# Designing a minibinder against an antibiotic biosynthesis monooxygenase

A binder at this site had to satisfy two kinds of chemistry at once: exposed strands that offered backbone hydrogen bonds, and helices where greasy patches lay among charged side chains. The target was an antibiotic biosynthesis monooxygenase from unclassified Leptolyngbyaceae, possibly a single domain of it.

Target sequence: MKRSAVEFKVAFKVASAIIASMPGYISHELRRCVETANRYVLLVRWQKLEDHTVGFRRSPQYQEWRSLSHYFYEPFPVVEHYEVVFARYQAGAWQRAKM

Starting minibinder, 86 residues: NVVYIRFQLKGSRPSAIAKDEAEAKRIAEQFVRNAANFKSPRESAKQRLERVLRELKIVLAESTDPEERRKARIFIGAAERELRKQ

Here is the predicted structure of the unmutated complex.
Amino acid sequence: MKRSAVEFKVAFKVASAIIASMPGYISHELRRCVETANRYVLLVRWQKLEDHTVGFRRSPQYQEWRSLSHYFYEPFPVVEHYEVVFARYQAGAWQRAKM
Amino acid sequence: NVVYIRFQLKGSRPSAIAKDEAEAKRIAEQFVRNAANFKSPRESAKQRLERVLRELKIVLAESTDPEERRKARIFIGAAERELRKQ
């Protein structure tokens, strides 16, 4: 188990409360890359794209989030936005996937 | 909508237990200082550190991973020490 990975997870759980407090926030999950050590993807779901790109990104909360999280990253994180094109779930256990 | 943020954590060197704890303490202290030094018109440094400490205690209470719990206690200590300076 990597030293900085455990400290990062503690710090991240604290810092992610900032994101979770924002209007339009739905959920987030952190995934670790199985193939590449110390590589992670944070997935954050928002009701609308603008809740992230305008609401969060222009907020003082975003600046606080950056101040707490940026210490851990190398190189600069890649940020991309995705919409659902289609989704299929196991029959009888539908999750709502809205476009 | 989903926002993907892909990042690479900074590299780390192999560590003995003593070096691991010292490094964790330095990381925790930097994190707490960053929280204390962030300028906000809505929160004092003391108020922010109190909020951070509450969140750290939640991490500790909810975690079932012994290493995560141990590191959370190190972060809590750092936050309490920084609060005493405020």
């Amino acid at each position: 188990m990597k030293r900085s990975a455990v400290e990062f997870k503690v710090a991240f759980k604290v810092a992610s409360a900032i994101i979770a407090s924002m209007p339009g926030y739905i959920s987030h999950e952190l995934r670790r890359c199985v193939e590449t050590a110390n590589r992670y993807v944070l997935l954050v779901r928002w009701q609308k794209l603008e809740d992230h790109t305008v609401g969060f990104r222009r907020s003082p909360q975003y600046q606080e989030w950056r101040s707490l999280s940026h210490y851990f990253y190398e190189p600069f994180p890649v940020v991309e936005h995705y919409e659902v094109v289609f989704a299929r779930y196991q029959a009888g256990a539908w999750q709502r996937a809205k476009m | 909508n989903v926002v993907y943020i892909r990042f690479q954590l900074k590299g780390s060197r192999p560590s003995a237990i003593a070096k691991d704890e010292a490094e964790a303490k330095r990381i925790a202290e930097q994190f707490v200082r960053n929280a204390a030094n962030f300028k906000s018109p809505r929160e004092s440094a003391k108020q922010r550190l109190e909020r951070v400490l509450r969140e750290l205690k939640i991490v500790l209470a909810e975690s079932t991973d012994p290493e995560e719990r141990r590191k959370a206690r190190i972060f809590i200590g750092a936050a309490e020490r920084e609060l005493r300076k405020q």

The binder began with its first strand paired to the target's strands and its three helices lying against the target's helices. Each mutant was compared with the working design, the best binder up to that point. All structures and binding effects here were computed, not measured, and could be mistaken.

## 1. E67D

The binder's Glu67, in its third helix, rested against target Val6. E67D was predicted to leave the interaction unchanged. The shorter aspartate still reached Val6, so the extra length seemed unnecessary.

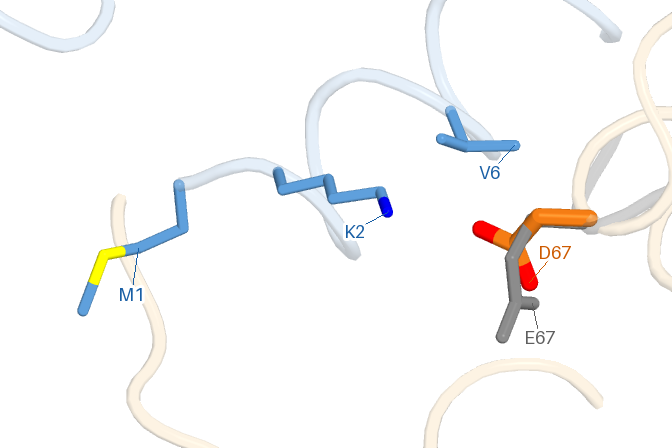
E67D near target Met1, Lys2 and Val6, with the old side chain gray, the new one orange and target residues blue. Dashes in these pictures mark polar contacts in a single prediction; the description keeps to bonds found in a majority of the models.

## 2. E23V+A24L

In the binder's first helix, Glu23 had no steady partner and Ala24 touched target Glu7. With both swaps, the binder was expected to bind far worse. Val23 found no partner, Leu24 still met Glu7, and binder Asp20 lost contact with target Arg3. Greasy bulk may have suited this charged patch poorly, though the swaps could not be judged separately here.

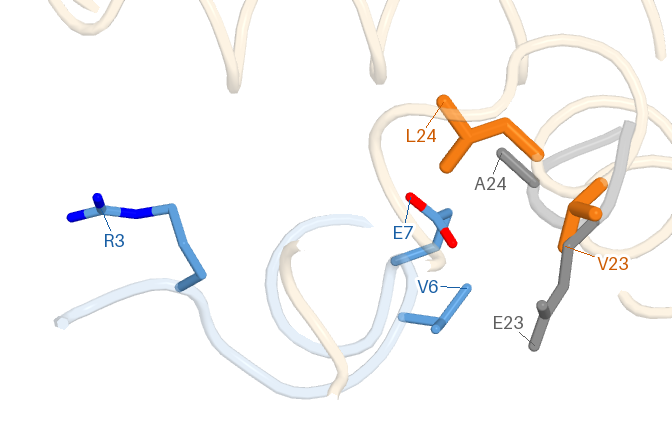
E23V+A24L near target Arg3, Val6 and Glu7.

## 3. V59L

The binder's Val59, in the second helix, lay against target Lys13. In the prediction, V59L underperformed the working design. Leucine kept Lys13 and also reached target Val10, so the contacts did not readily explain the loss.

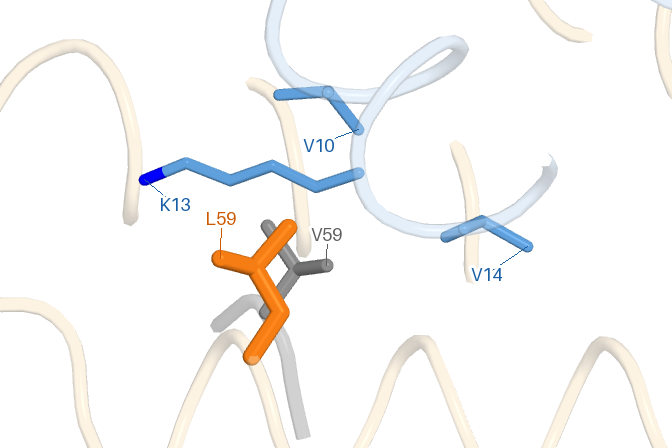
V59L beside target Val10, Lys13 and Val14.

## 4. L56Q+D65W

The binder's Leu56, also in the second helix, covered target Val14, while Asp65 in the following loop had no steady contact. The pair was predicted to weaken the interaction greatly. No reliable pose emerged, leaving the new contacts unknown. A polar amide against valine was a plausible cost, but the tryptophan could also have been responsible.

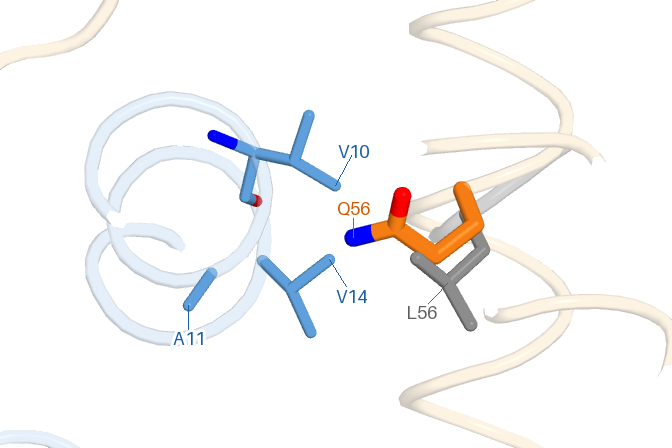
L56Q near target Val10, Ala11 and Val14, with the mutant laid onto the earlier pose.

## 5. R6L

The binder's strand residue Arg6 touched target Val78 and Arg39, a like charge. With R6L, binding was expected to be about as good. Leucine kept the Arg39 contact and the backbone bond to Val78 but no longer packed against that valine, perhaps offsetting any relief from repulsion.

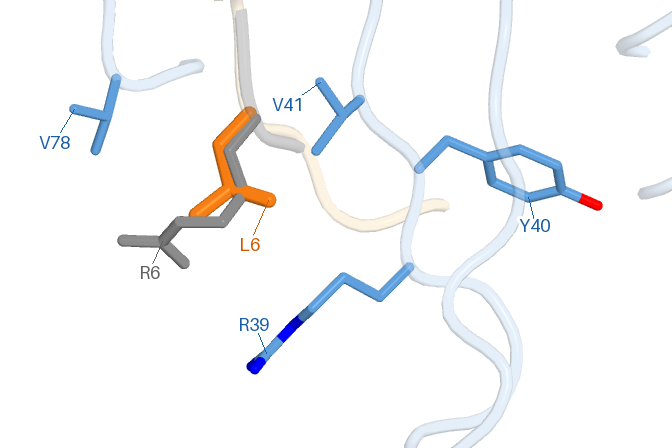
R6L beside target Arg39, Val41 and Val78.

## 6. A24L

The binder's Ala24, against target Glu7, was now swapped alone. This mutant ranked below the working design in the prediction. Leucine gained no partner, and binder Gln8 and Leu9 lost packing against target Asn38 and Ala5, respectively. The larger side chain may have nudged the binder out of place.

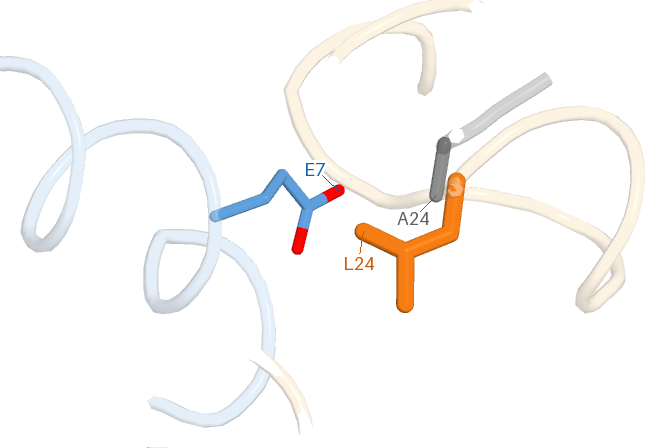
A24L against target Glu7.

## 7. R13E+D20E

In the loop after the binder's strand, Arg13 grazed target Arg3, while Asp20 touched Arg3 and sat near target Glu7. These swaps were predicted to weaken the interaction sharply. Glu13 had no steady contact, and Glu20 lost Arg3 but stayed near Glu7. Extra negative charge near an acid may have hurt, though neither swap was isolated.

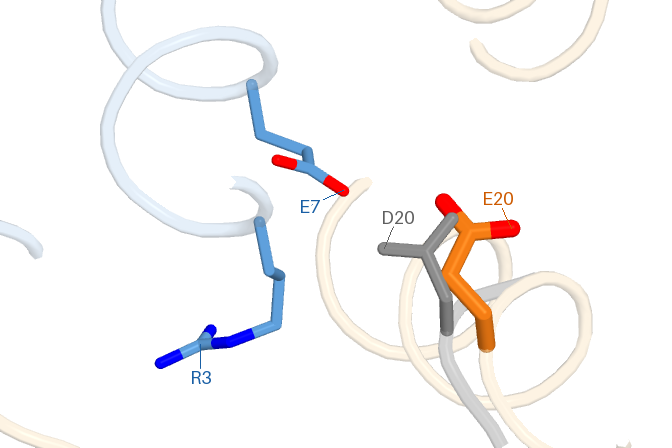
D20E near target Arg3 and Glu7.

## 8. Q30N+E68N

The binder's Gln30, in the first helix, touched target Tyr71, and Glu68, in the third, formed a salt bridge with target Lys13. The mutant was expected to bind much worse. Asn30 kept Tyr71, but Asn68 merely brushed target Val6 and Val10. The lost salt bridge was the likelier, unproven, cause.

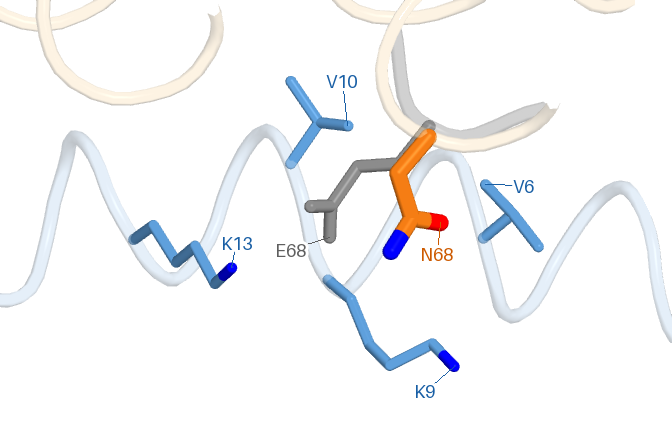
E68N near target Val6, Lys9, Val10 and Lys13.

## 9. Q8E

The binder's strand residue Gln8 hydrogen-bonded to target Arg39 and the backbone of Ala37 and Asn38. Q8E roughly matched the working design in predicted binding. Glutamate, unable to donate hydrogen bonds, lost those two backbone partners but formed a salt bridge with Arg39, apparently an even trade.

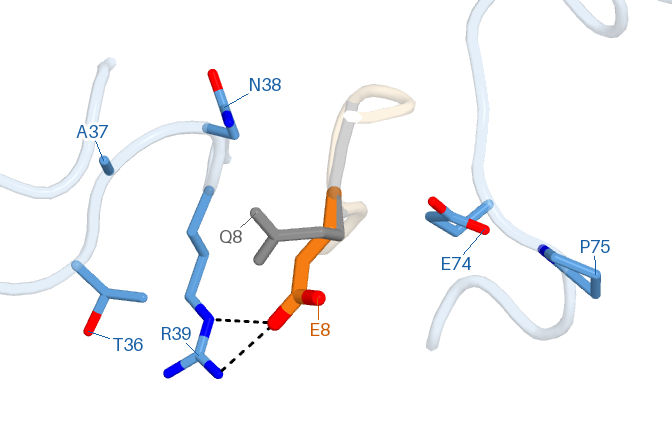
Q8E among target Ala37, Asn38, Arg39 and Glu74.

## 10. E23Q

The binder's Glu23 had no steady partner. Removing its charge was predicted to leave the interaction much as it was. Glutamine only skimmed target Ser4, consistent with a peripheral position.

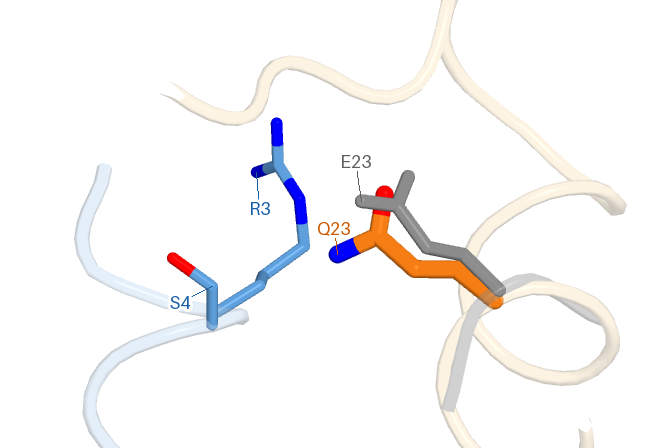
E23Q near target Arg3 and Ser4.

## 11. S12L

The binder's loop residue Ser12 lightly touched target Arg3 and Ser4. With S12L, the binder was expected to bind better, and this mutant became the working design.

The pose shifted. Leu12 nestled against target Phe8, Asn38 and Tyr40 and made a backbone bond with Asn38, a place previously held by binder Leu9. The binder's strand slid by two residues, so Leu9 now paired with target Tyr40 and Phe7 with target Leu42. Leucine probably favored this register by covering aromatic surface that serine could not.

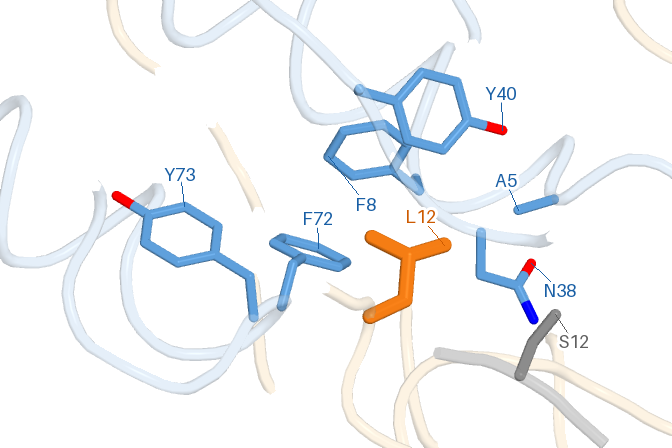
S12L among target Phe8, Asn38, Tyr40 and Phe72, with the old binder laid onto the new pose.

## 12. F7A

In the new register, the binder's Phe7 touched target Leu42, Trp65, Tyr73, Pro77 and Val79. F7A was predicted to perform about as well as the working design. Alanine retained only the backbone bond to Leu42. The contacts did not explain why losing so much packing cost so little.

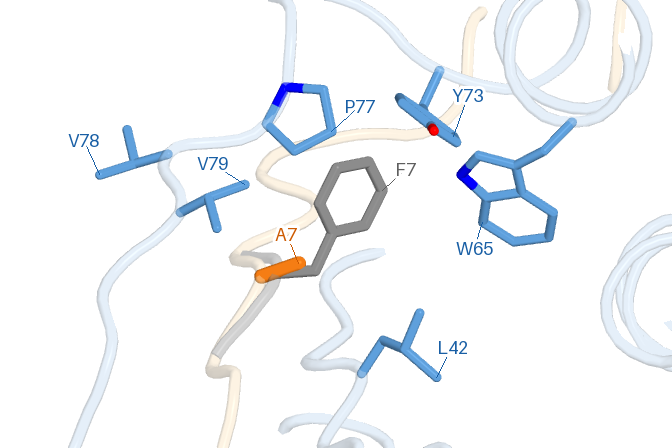
F7A facing target Leu42, Trp65, Tyr73, Pro77 and Val79.

## 13. A35F

The binder's Ala35, in the first helix, was just within reach of target Leu68. A35F was predicted to weaken the interaction. The ring reached target Ile18 and Glu64, but binder Ser15 lost its hydrogen bond to target Tyr71 and binder Leu9 left target Phe8. The bulk may have disturbed the fit elsewhere.

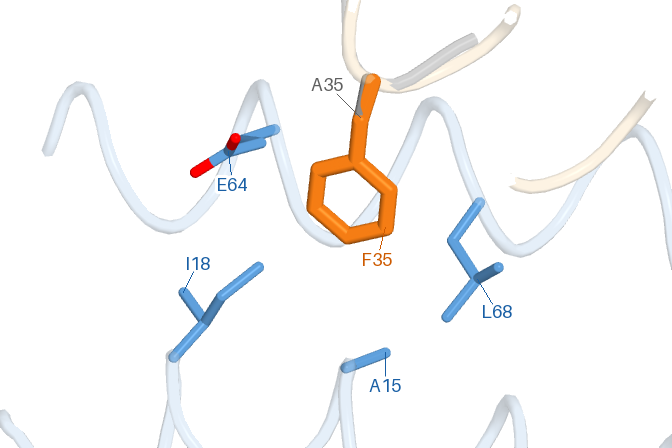
A35F near target Ile18, Glu64 and Leu68.

## 14. R13K+A35L

Since the shift, the binder's Arg13 had hydrogen-bonded to the backbone of target His70, Tyr71 and Tyr73 and formed a salt bridge with Glu74. Binder Ala35 grazed target Leu68. With both swaps, much worse binding was expected. Of those polar links, Lys13 kept only the one to Tyr71, while Leu35 packed against Leu68. Lysine probably could not replace arginine's broad array of hydrogen-bond donors, although bulk at 35 may have contributed.

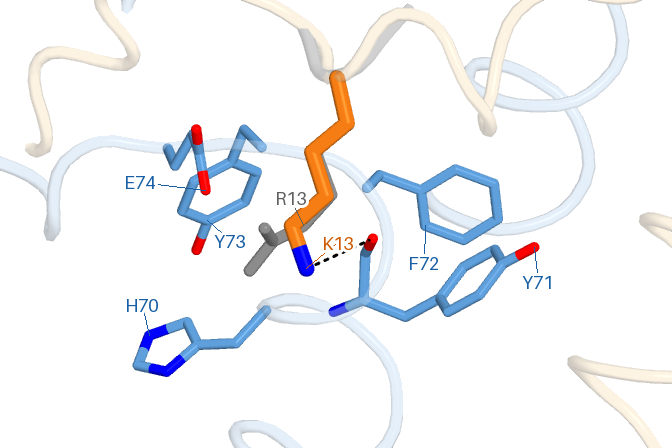
R13K beside target His70, Tyr71, Phe72, Tyr73 and Glu74.

## 15. R51Y

The binder's Arg51, in the second helix, formed a salt bridge with target Glu64. In the prediction, R51Y fell far below the working design. The pose shifted, with tyrosine lying against target Lys13 and Ala17 and hydrogen-bonding to the Lys13 backbone. The charge pair was gone, suggesting that it had helped to position the binder.

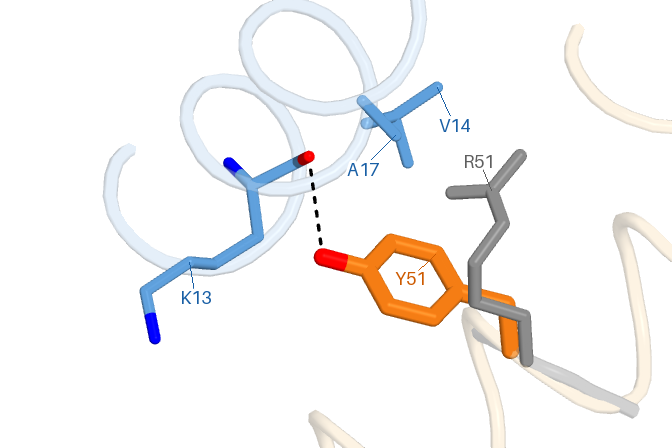
R51Y near target Lys13, Val14 and Ala17, with the old binder laid onto the new pose.

## 16. I5T+L9I

In the binder's strand, Ile5 touched target Trp46, His52 and His81, and Leu9 touched target Phe8, Phe12, Tyr40, Tyr73 and Pro77. The pair was predicted to strengthen the interaction and was carried forward alongside S12L.

Thr5 added hydrogen bonds to Trp46 and His81, while Ile9 kept Phe12, Tyr40 and Tyr73. A hydroxyl plausibly suited those nitrogen-bearing rings, and both new residues are beta-branched, a shape that favors strands. Neither swap could be credited alone.

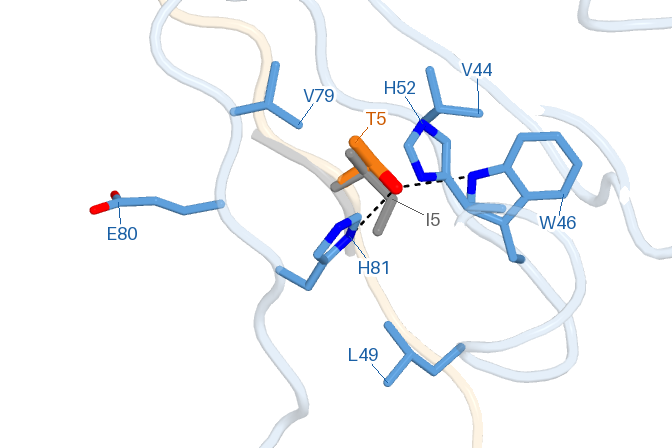
I5T among target Val44, Trp46, His52 and His81.

## 17. K10Y

The binder's loop residue Lys10 hydrogen-bonded to target Arg39 through its backbone. With K10Y, the binder was expected to bind about equally well. Tyrosine kept that bond and added contacts with target Pro75 and Val78, which apparently contributed little.

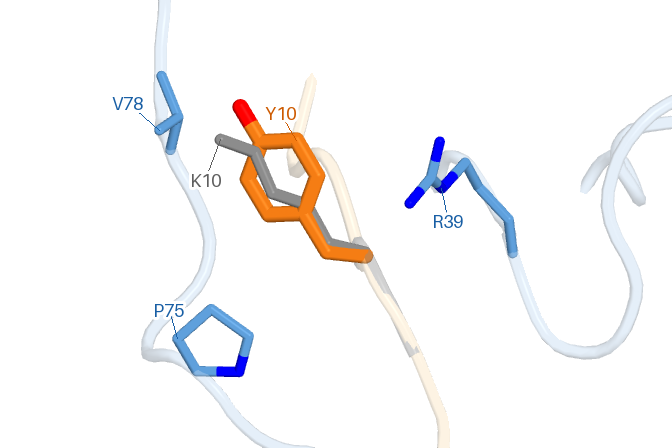
K10Y near target Arg39, Pro75 and Val78.

## 18. L12Q+A24L

The binder's Leu12 lay against target Phe8, Asn38 and Tyr40, and Ala24 against target Glu7. This mutant was predicted to underperform the working design by a wide margin. Gln12 hydrogen-bonded to target Ser4 but lost Tyr40, and Leu24 still touched Glu7. An amide probably suited the aromatic patch poorly, but A24L had already been unfavorable alone in the earlier pose.

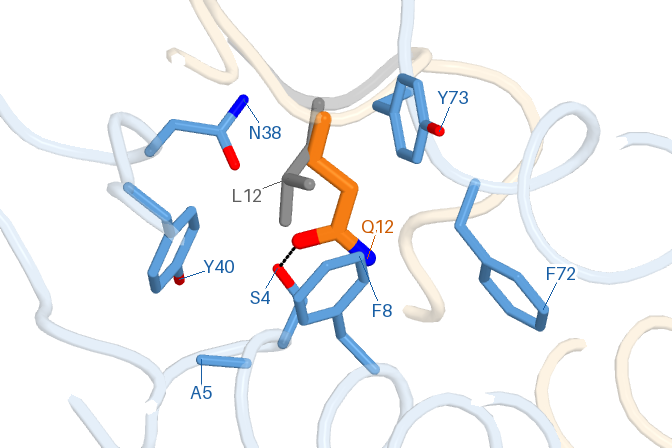
L12Q among target Ser4, Phe8, Asn38 and Tyr40.

## 19. R13Y+D65W

The binder's Arg13 held the target stretch from His70 to Glu74, and Asp65 now formed a salt bridge with target Lys9. The swaps were predicted to weaken the interaction severely. Tyr13 moved to target Ala5, Glu7, Phe8 and Phe72, Trp65 met target Lys2 and Arg3, and the tip of the binder's strand returned to its original pairing. Losing either charged anchor might have caused the shift.

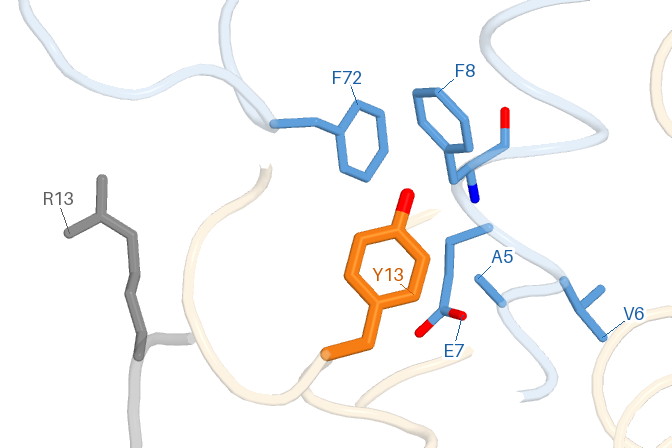
R13Y near target Ala5, Glu7, Phe8 and Phe72, with the old binder laid onto the new pose.

## The resulting design

The best design was mutant 16, carrying I5T+L9I+S12L. It was predicted to bind far better than the starting binder, with a confidently modelled interface.

Final sequence: NVVYTRFQIKGLRPSAIAKDEAEAKRIAEQFVRNAANFKSPRESAKQRLERVLRELKIVLAESTDPEERRKARIFIGAAERELRKQ

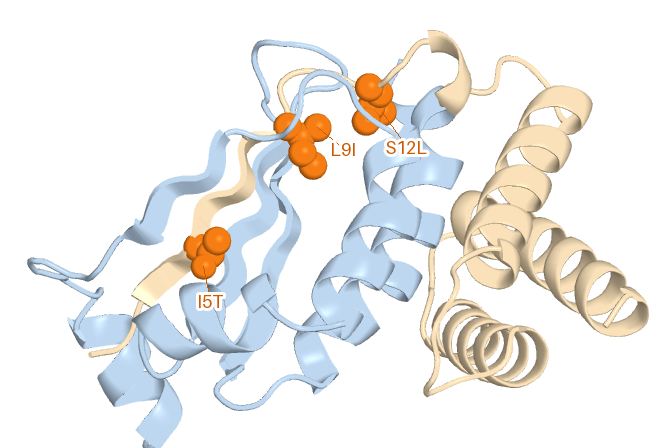
The final complex, with the target pale blue, the binder pale orange and side chains that differ from the start as orange spheres.

## What this target wanted

The predictions favored a binder strand paired along target Tyr40 to Trp46 and Val78 to Tyr82, followed by leucine at binder position 12 against target Phe8 and Tyr40. As a pair, they favored a small hydroxyl side chain at 5, near target Trp46 and His81, and a branched hydrophobic one at 9. Binder position 7 tolerated alanine and position 10 tyrosine.

Among charges, they favored keeping binder Arg51 opposite target Glu64. Evidence from double swaps also supported binder Arg13 against target His70 to Glu74, Glu68 opposite target Lys13, and the hydrophobic Leu56 over target Val14.

They disfavored the larger side chains tried at binder positions 24, 35 and 59, and both mutants containing tryptophan at 65. Extra contacts alone did not reliably improve predicted binding: the gains came from changes in and just after the strand, with the charged anchors left intact.